# A nanobody on the face of an FGFRL1 domain

The target is an Ig-like C2-type domain of human fibroblast growth factor receptor-like 1 (FGFRL1). The binding site spans exposed strands and the loops beside them.

Target sequence: PKMADKVVPRQVARLGRTVRLQCPVEGDPPPLTMWTKDGRTIHSGWSRFRVLPQGLKVKQVEREDAGVYVCKATNGFGSLSVNYTLV

Starting nanobody: QVQLVESGGGSVQAGGSLRLSCAASGVTGELLRMGWFRQAPGKQREFVAAIDMEDGKTYYADSVKGRFTITRDNAKNTMYLQMDSLKPEDTAVYYCNAIIAYPGSGIYHYWGQGTQVTVSS

This is the structural model for those sequences.
Amino acid sequence: PKMADKVVPRQVARLGRTVRLQCPVEGDPPPLTMWTKDGRTIHSGWSRFRVLPQGLKVKQVEREDAGVYVCKATNGFGSLSVNYTLV
Amino acid sequence: QVQLVESGGGSVQAGGSLRLSCAASGVTGELLRMGWFRQAPGKQREFVAAIDMEDGKTYYADSVKGRFTITRDNAKNTMYLQMDSLKPEDTAVYYCNAIIAYPGSGIYHYWGQGTQVTVSS
């Protein structure tokens, strides 16, 4: 897989706003992705977090949402990671 | 200890058919996708086909669409590749590939040892 667009690793979010972290990976077959926050897997049980095909949406940002977010992607042939720091 | 074991390779005349199998064992995570890649001598490994294990969605390289069909048997953690209308350019070593997720750890891919497919004109 490869990155379709450049990413900005330092993300600044305002409390109560929505931030979108991009993971614009592409490849054939289309890559599978997984997101973590500070090493913990983000899954459907996390309120205010929505995993999207090429990104992660963090709704109504709170102070505890600050941290390191990693998108790991693989399509079976290769893998790629993208790190963000949310402040 | 994930092991992927391919079978079903062999030699066939152009226009013929073969059916490949790949059985996954030692899977303790969530098996997300299985697929086939192939490598002809002197060439780079290329994607052939894949299937998502949960919903059965399939993906095919353009060069094999309409001729190859990938299916799965989730009870056996096995996938199959039906290869019809084979051409000499399909000659390659075919490798099984699996993508497995482990909650709290990550997402990883694994390779089999490969099975030779030879198509004679």

Numbering runs sequentially along each chain, without an antibody scheme. Every structure and binding effect here is computed, not measured. Each design is compared with the best so far, its parent.

At the start, the binder's CDR1 meets target P30 and L32, while its CDR3 reaches from target T41 to T74 and G76. Framework aromatics cover target P29 and F77.

## Around the rim of the site

The first design changes L to W at position 32, G to N at position 104 and H to D at position 109. Binder L32 rests on target L32, and G104's backbone hydrogen-bonds to target T41. H109 bonds to target T74 and lies against G76 and G78. Does the modelled complex tighten or loosen?

It tightens, and this becomes the parent. W32 extends to target M34, D109 keeps a bond to T74, and N104 only grazes T41 and H43. The larger ring may cover more hydrophobic surface, but no mutation can take sole credit.

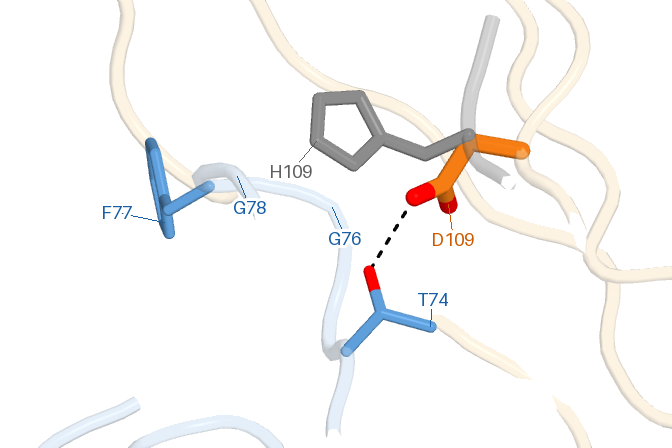
H to D at position 109 near target T74, G76, F77 and G78, with the old side chain gray, the new one orange and target residues blue. These views use one predicted model apiece and draw its polar contacts as dashes; a bond that most other predictions lack is treated as absent in the text.

In CDR2, Y59 leans on target P29 and P30. Does Y to T at position 59 raise, lower or preserve predicted binding?

It lowers it. T59 only brushes P30, and binder F47 loses target D28. Aromatic rings stack well on proline, and threonine is probably too short to substitute.

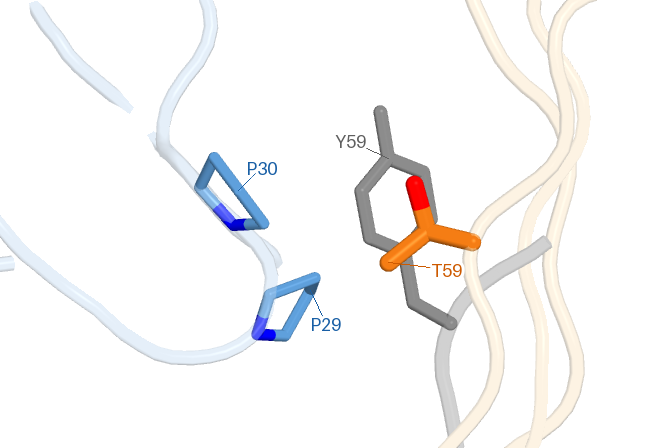
Y to T at position 59, beside target P29 and P30.

## CDR3 and the target's strands

Binder S105 grazes target T41. Does S to D at position 105 push predicted affinity up or down?

Neither, it seems, so the parent stays. D105 bonds to target K72 and binder N104 bonds to T41, without clear benefit. The K72 bond uses the binder's backbone, so it needs no acidic side chain.

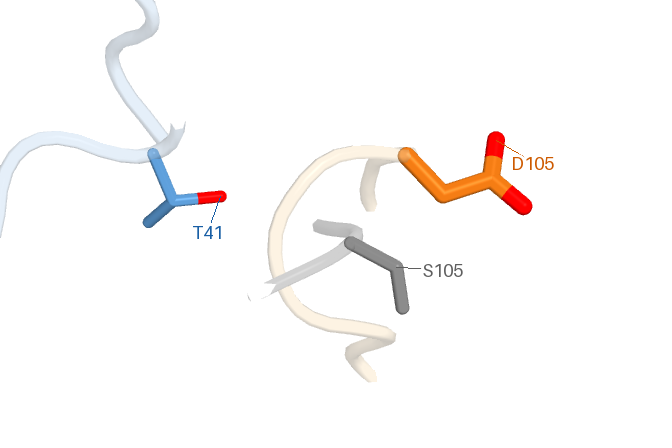
S to D at position 105, near target T41.

Binder A101 makes faint contact with target M34. Is A to Q at position 101 predicted to help or hurt?

It hurts. Q101 settles against M34, but binder W32 loses that contact. The longer, polar side chain may displace a better partner for methionine.

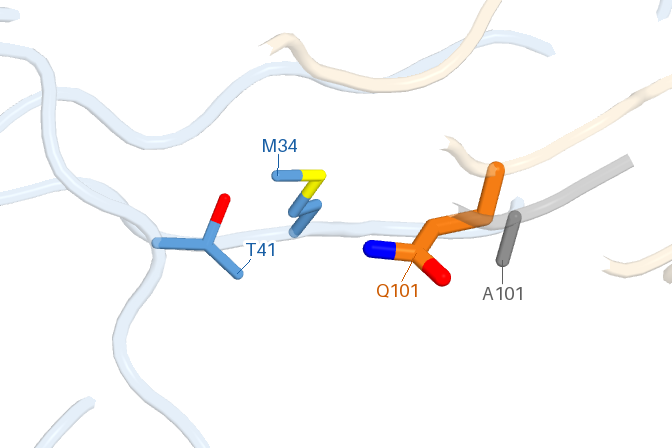
A to Q at position 101, with target M34 and T41.

Next come S to Q at position 105, near target T41, and I to P at position 107. I107 lies on target L32, M34 and T74, its backbone bonded to K72. Does the modelled binder become less sticky?

No, stickier, and both mutations are kept. P107 sits against K72 and T74, while Q105 skims M34 and T41. Binder N104 now engages target R40 and T41, and W32 reaches T33. Proline may stiffen the loop usefully, though the pair is tested together.

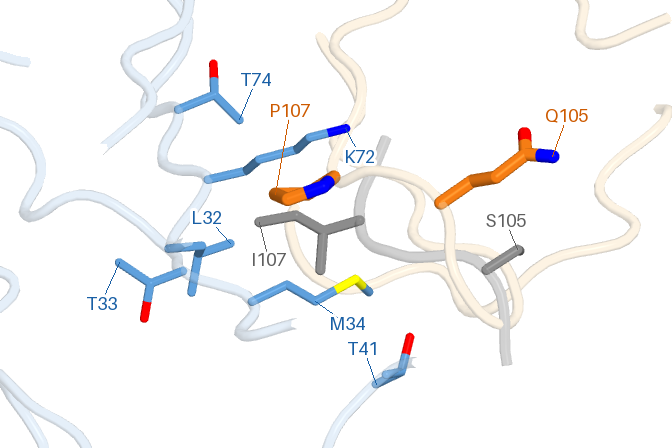
I to P at position 107 and S to Q at position 105, with target L32, T33, M34, T41, K72 and T74.

Now take Y to V at position 59, over the target prolines, and I to W at position 99, which nestles against target L32, T74 and N75. Is the predicted complex tighter or looser?

Much looser, with no reliable placement of the binder. Valine gives up the aromatic ring and tryptophan may crowd the centre of the site; either could be responsible.

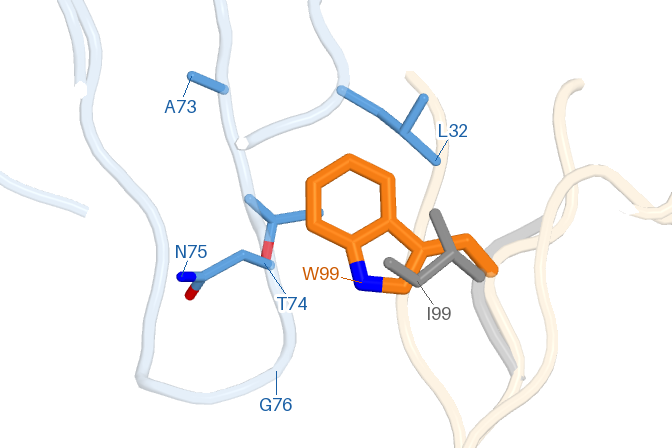
I to W at position 99, overlaid on the parent's pose, with target L32, A73, T74, N75 and G76.

This design combines N to D at position 104, G to R at position 106 and P to G at position 107. N104 touches target R40 and bonds to T41, G106 skims M34 and K72, and P107 rests on K72 and T74. What happens to predicted binding?

It falls sharply, and no convincing pose emerges. Added bulk, altered charge and a floppier backbone are all plausible causes.

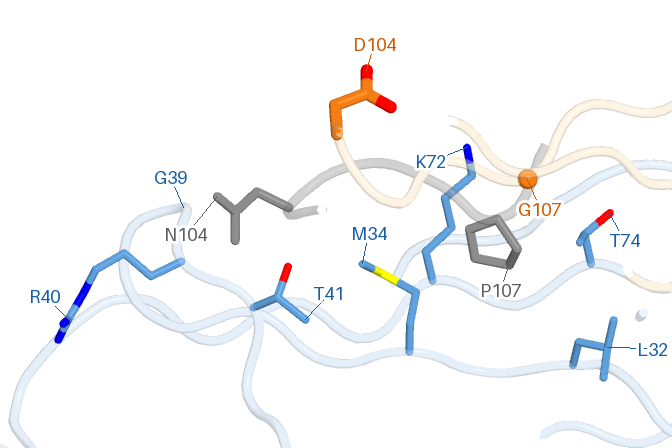
N to D at position 104 and P to G at position 107, with target L32, M34, G39, R40, T41, K72 and T74.

## The patch around target M34 and its flanks

Binder W32 spans target L32, T33 and M34, while Y102 and Q105 lightly touch M34 and T41. With W to L at position 32, Y to R at position 102 and Q to L at position 105, does predicted affinity go up or down?

Down. The leucine at 32 reaches only target L32, R102 finds no lasting partner, and L105 grazes T41 and K72. This fits a preference for tryptophan at 32 without isolating it.

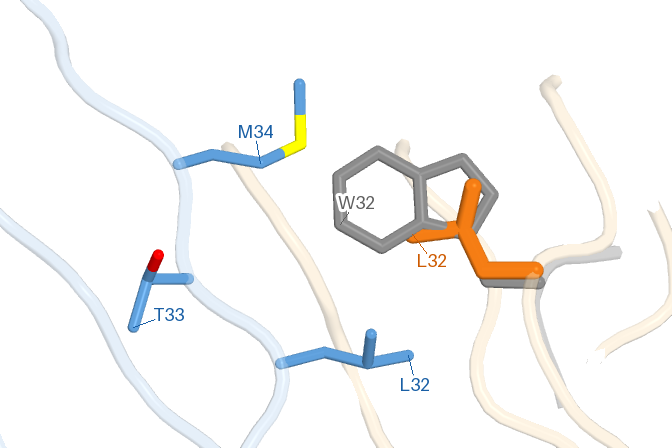
W to L at position 32, facing target L32, T33 and M34.

At the base of CDR3, N97 just reaches target G76. Does N to L at position 97 help or hurt in the model?

It hurts badly. L97 presses against G76, but binder D109 loses its bond to that residue's backbone and W32 loses T33. A greasy side chain probably suits this exposed polar backbone poorly.

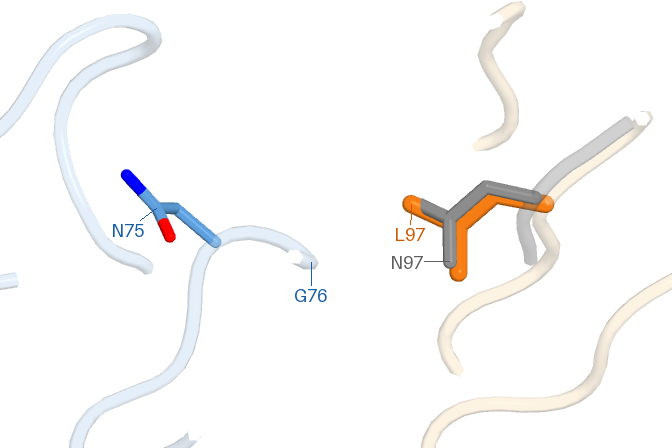
N to L at position 97, near target N75 and G76.

Binder Y102 sits at the fringe of target M34 and T41. Does Y to I at position 102 make the modelled binder less sticky?

No, it becomes stickier, giving a new parent. I102 hardly meets M34, but binder Q105 gains a backbone bond to target K72. The benefit may lie in loop shape; direct contacts do not explain it.

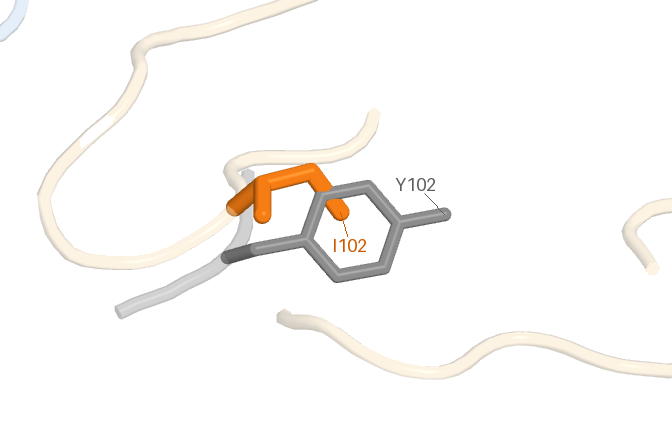
Y to I at position 102, with no target residue close enough to draw.

## The tip and return of CDR3

Binder N104 lies against target R40 and bonds to both the backbone and side chain of T41. Does N to V at position 104 tighten or loosen the modelled complex?

It loosens it. V104 touches target G39 and keeps only its backbone bond to T41. Valine cannot form side-chain hydrogen bonds, which likely explains the loss.

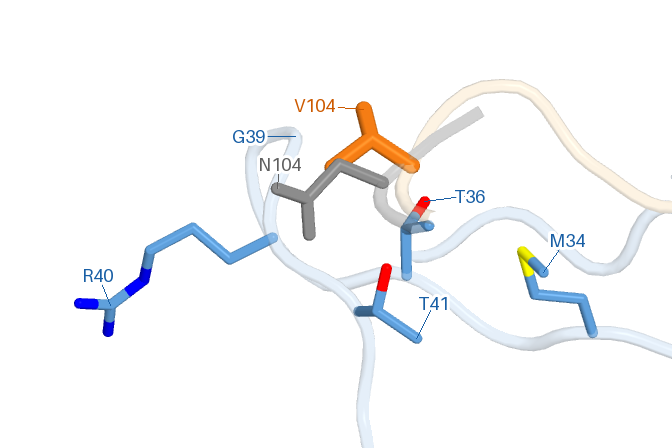
N to V at position 104, with target M34, T36, G39, R40 and T41.

Binder G106 passes close to target M34 and K72. Does G to R at position 106, on its own, raise or lower predicted binding?

It lowers it greatly, leaving no dependable pose. Arginine may be too large, may be repelled by K72, or may disrupt a turn that needs glycine.

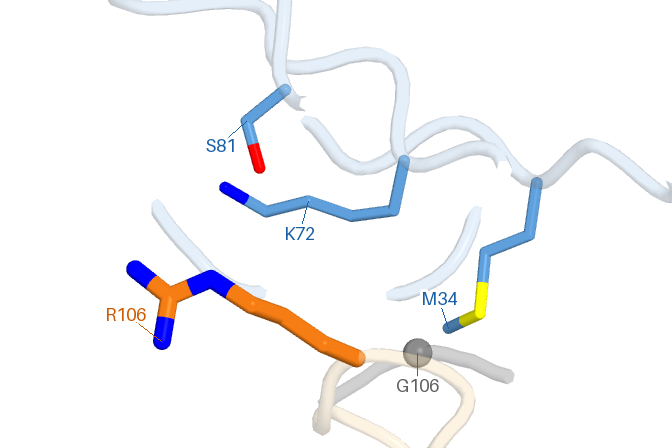
G to R at position 106, near target M34, K72 and S81.

Consider I to T at position 102, Y to P at position 108 and D to Q at position 109. I102 grazes target M34, Y108 grazes T74, and D109 bonds to T74 and the G76 backbone. Which way does predicted affinity move?

Far down, and the binder cannot be placed with confidence. Proline might distort the loop, or glutamine might miss the aspartate's bonds.

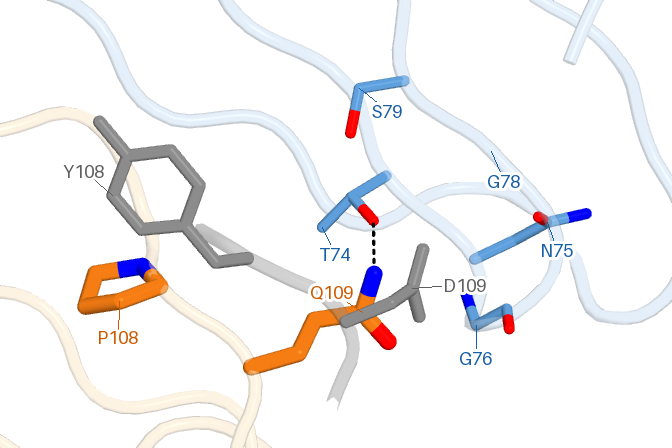
D to Q at position 109 and Y to P at position 108, with target T74, N75, G76, G78 and S79.

Binder P107 rests on target K72 and T74. Is P to L at position 107 helpful, harmful or neutral in the model?

Harmful. L107 spreads over target L32, T33, M34 and T74 but leaves K72, and binder W32 loses T33. Proline's rigidity may matter more than broader contact.

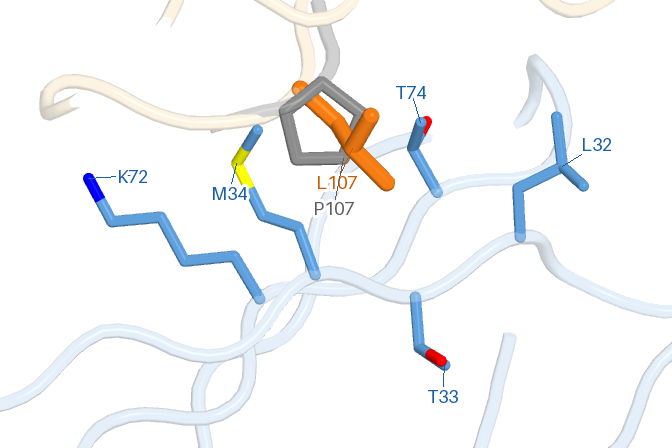
P to L at position 107, with target L32, T33, M34, K72 and T74.

## CDR2 and the centre of the site

Binder E54 and D55 have no regular target partners. Do E to G at position 54 and D to S at position 55 reduce predicted stickiness?

No, it is about equal, and the parent stays. Neither replacement engages the target, suggesting these charges matter little.

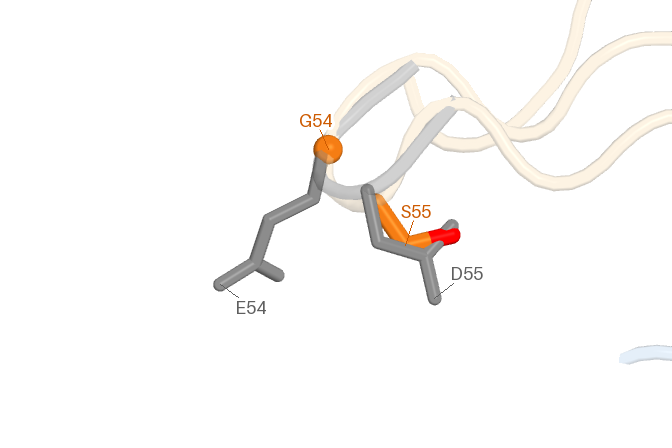
E to G at position 54 and D to S at position 55, with no target residue close enough to draw.

Binder I99 contacts target L32, T74 and N75, I102 brushes M34, and G106 skims M34 and K72. Do I to V at position 99, I to L at position 102 and G to A at position 106 tighten or loosen the modelled complex?

They loosen it greatly. V99 keeps only target L32, and L102 loses contact. A106 meets M34, while binder W32 loses T33 and M34. Small changes together seem to upset a close fit.

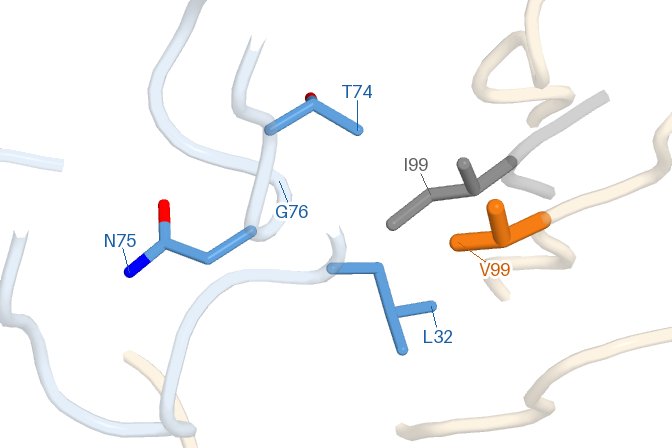
I to V at position 99, with target L32, T74, N75 and G76.

Binder D52 makes no sustained target contact. Does D to V at position 52 raise, lower or preserve predicted binding?

It raises it, and the mutation is kept. V52 also stays off the target, but binder R33 and F37 gain target P29, and P107 gains M34. The effect appears indirect, perhaps letting neighbours settle closer.

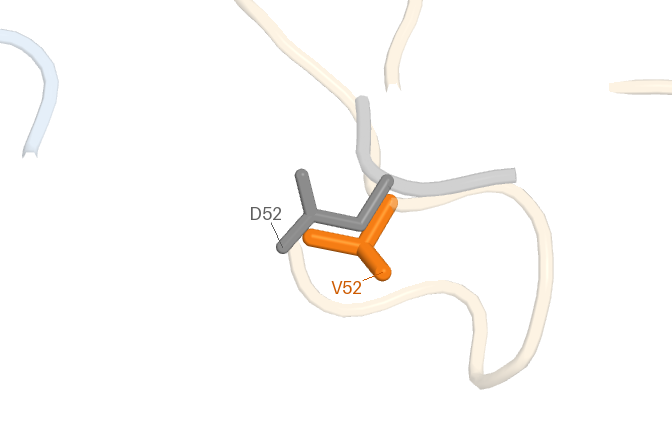
D to V at position 52, with no target residue close enough to draw.

## What this target wants

That last design is the best overall, with a confidently modelled interface and far better predicted binding than the start.

Final nanobody: QVQLVESGGGSVQAGGSLRLSCAASGVTGELWRMGWFRQAPGKQREFVAAIVMEDGKTYYADSVKGRFTITRDNAKNTMYLQMDSLKPEDTAVYYCNAIIAIPNQGPYDYWGQGTQVTVSS

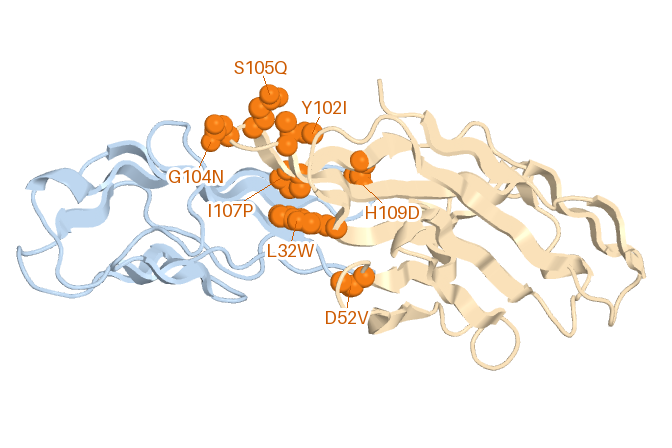
The final complex, with the target pale blue, the binder pale orange and side chains that differ from the start as orange spheres.

The predictions favor hydrophobic cover for the target's strands: binder W32 across L32 to M34, I99 in the centre and P107 over K72 and T74. They favor polar anchors on either side, with binder N104 at target T41 and D109 at T74 and G76. Binder R33 bonds to the target P30 backbone, while aromatic F37, F47, Y59 and W111 cover the proline loop and the G76–F77 turn. Away from close contact, binder I102 and V52 are preferred to the original residues.

The predictions argue against binder mutations that put arginine at 106, leucine at 97 or 107, glutamine at 101, valine at 104 or threonine at 59. In these models, a new contact is often a poor trade when it costs a neighbour its own.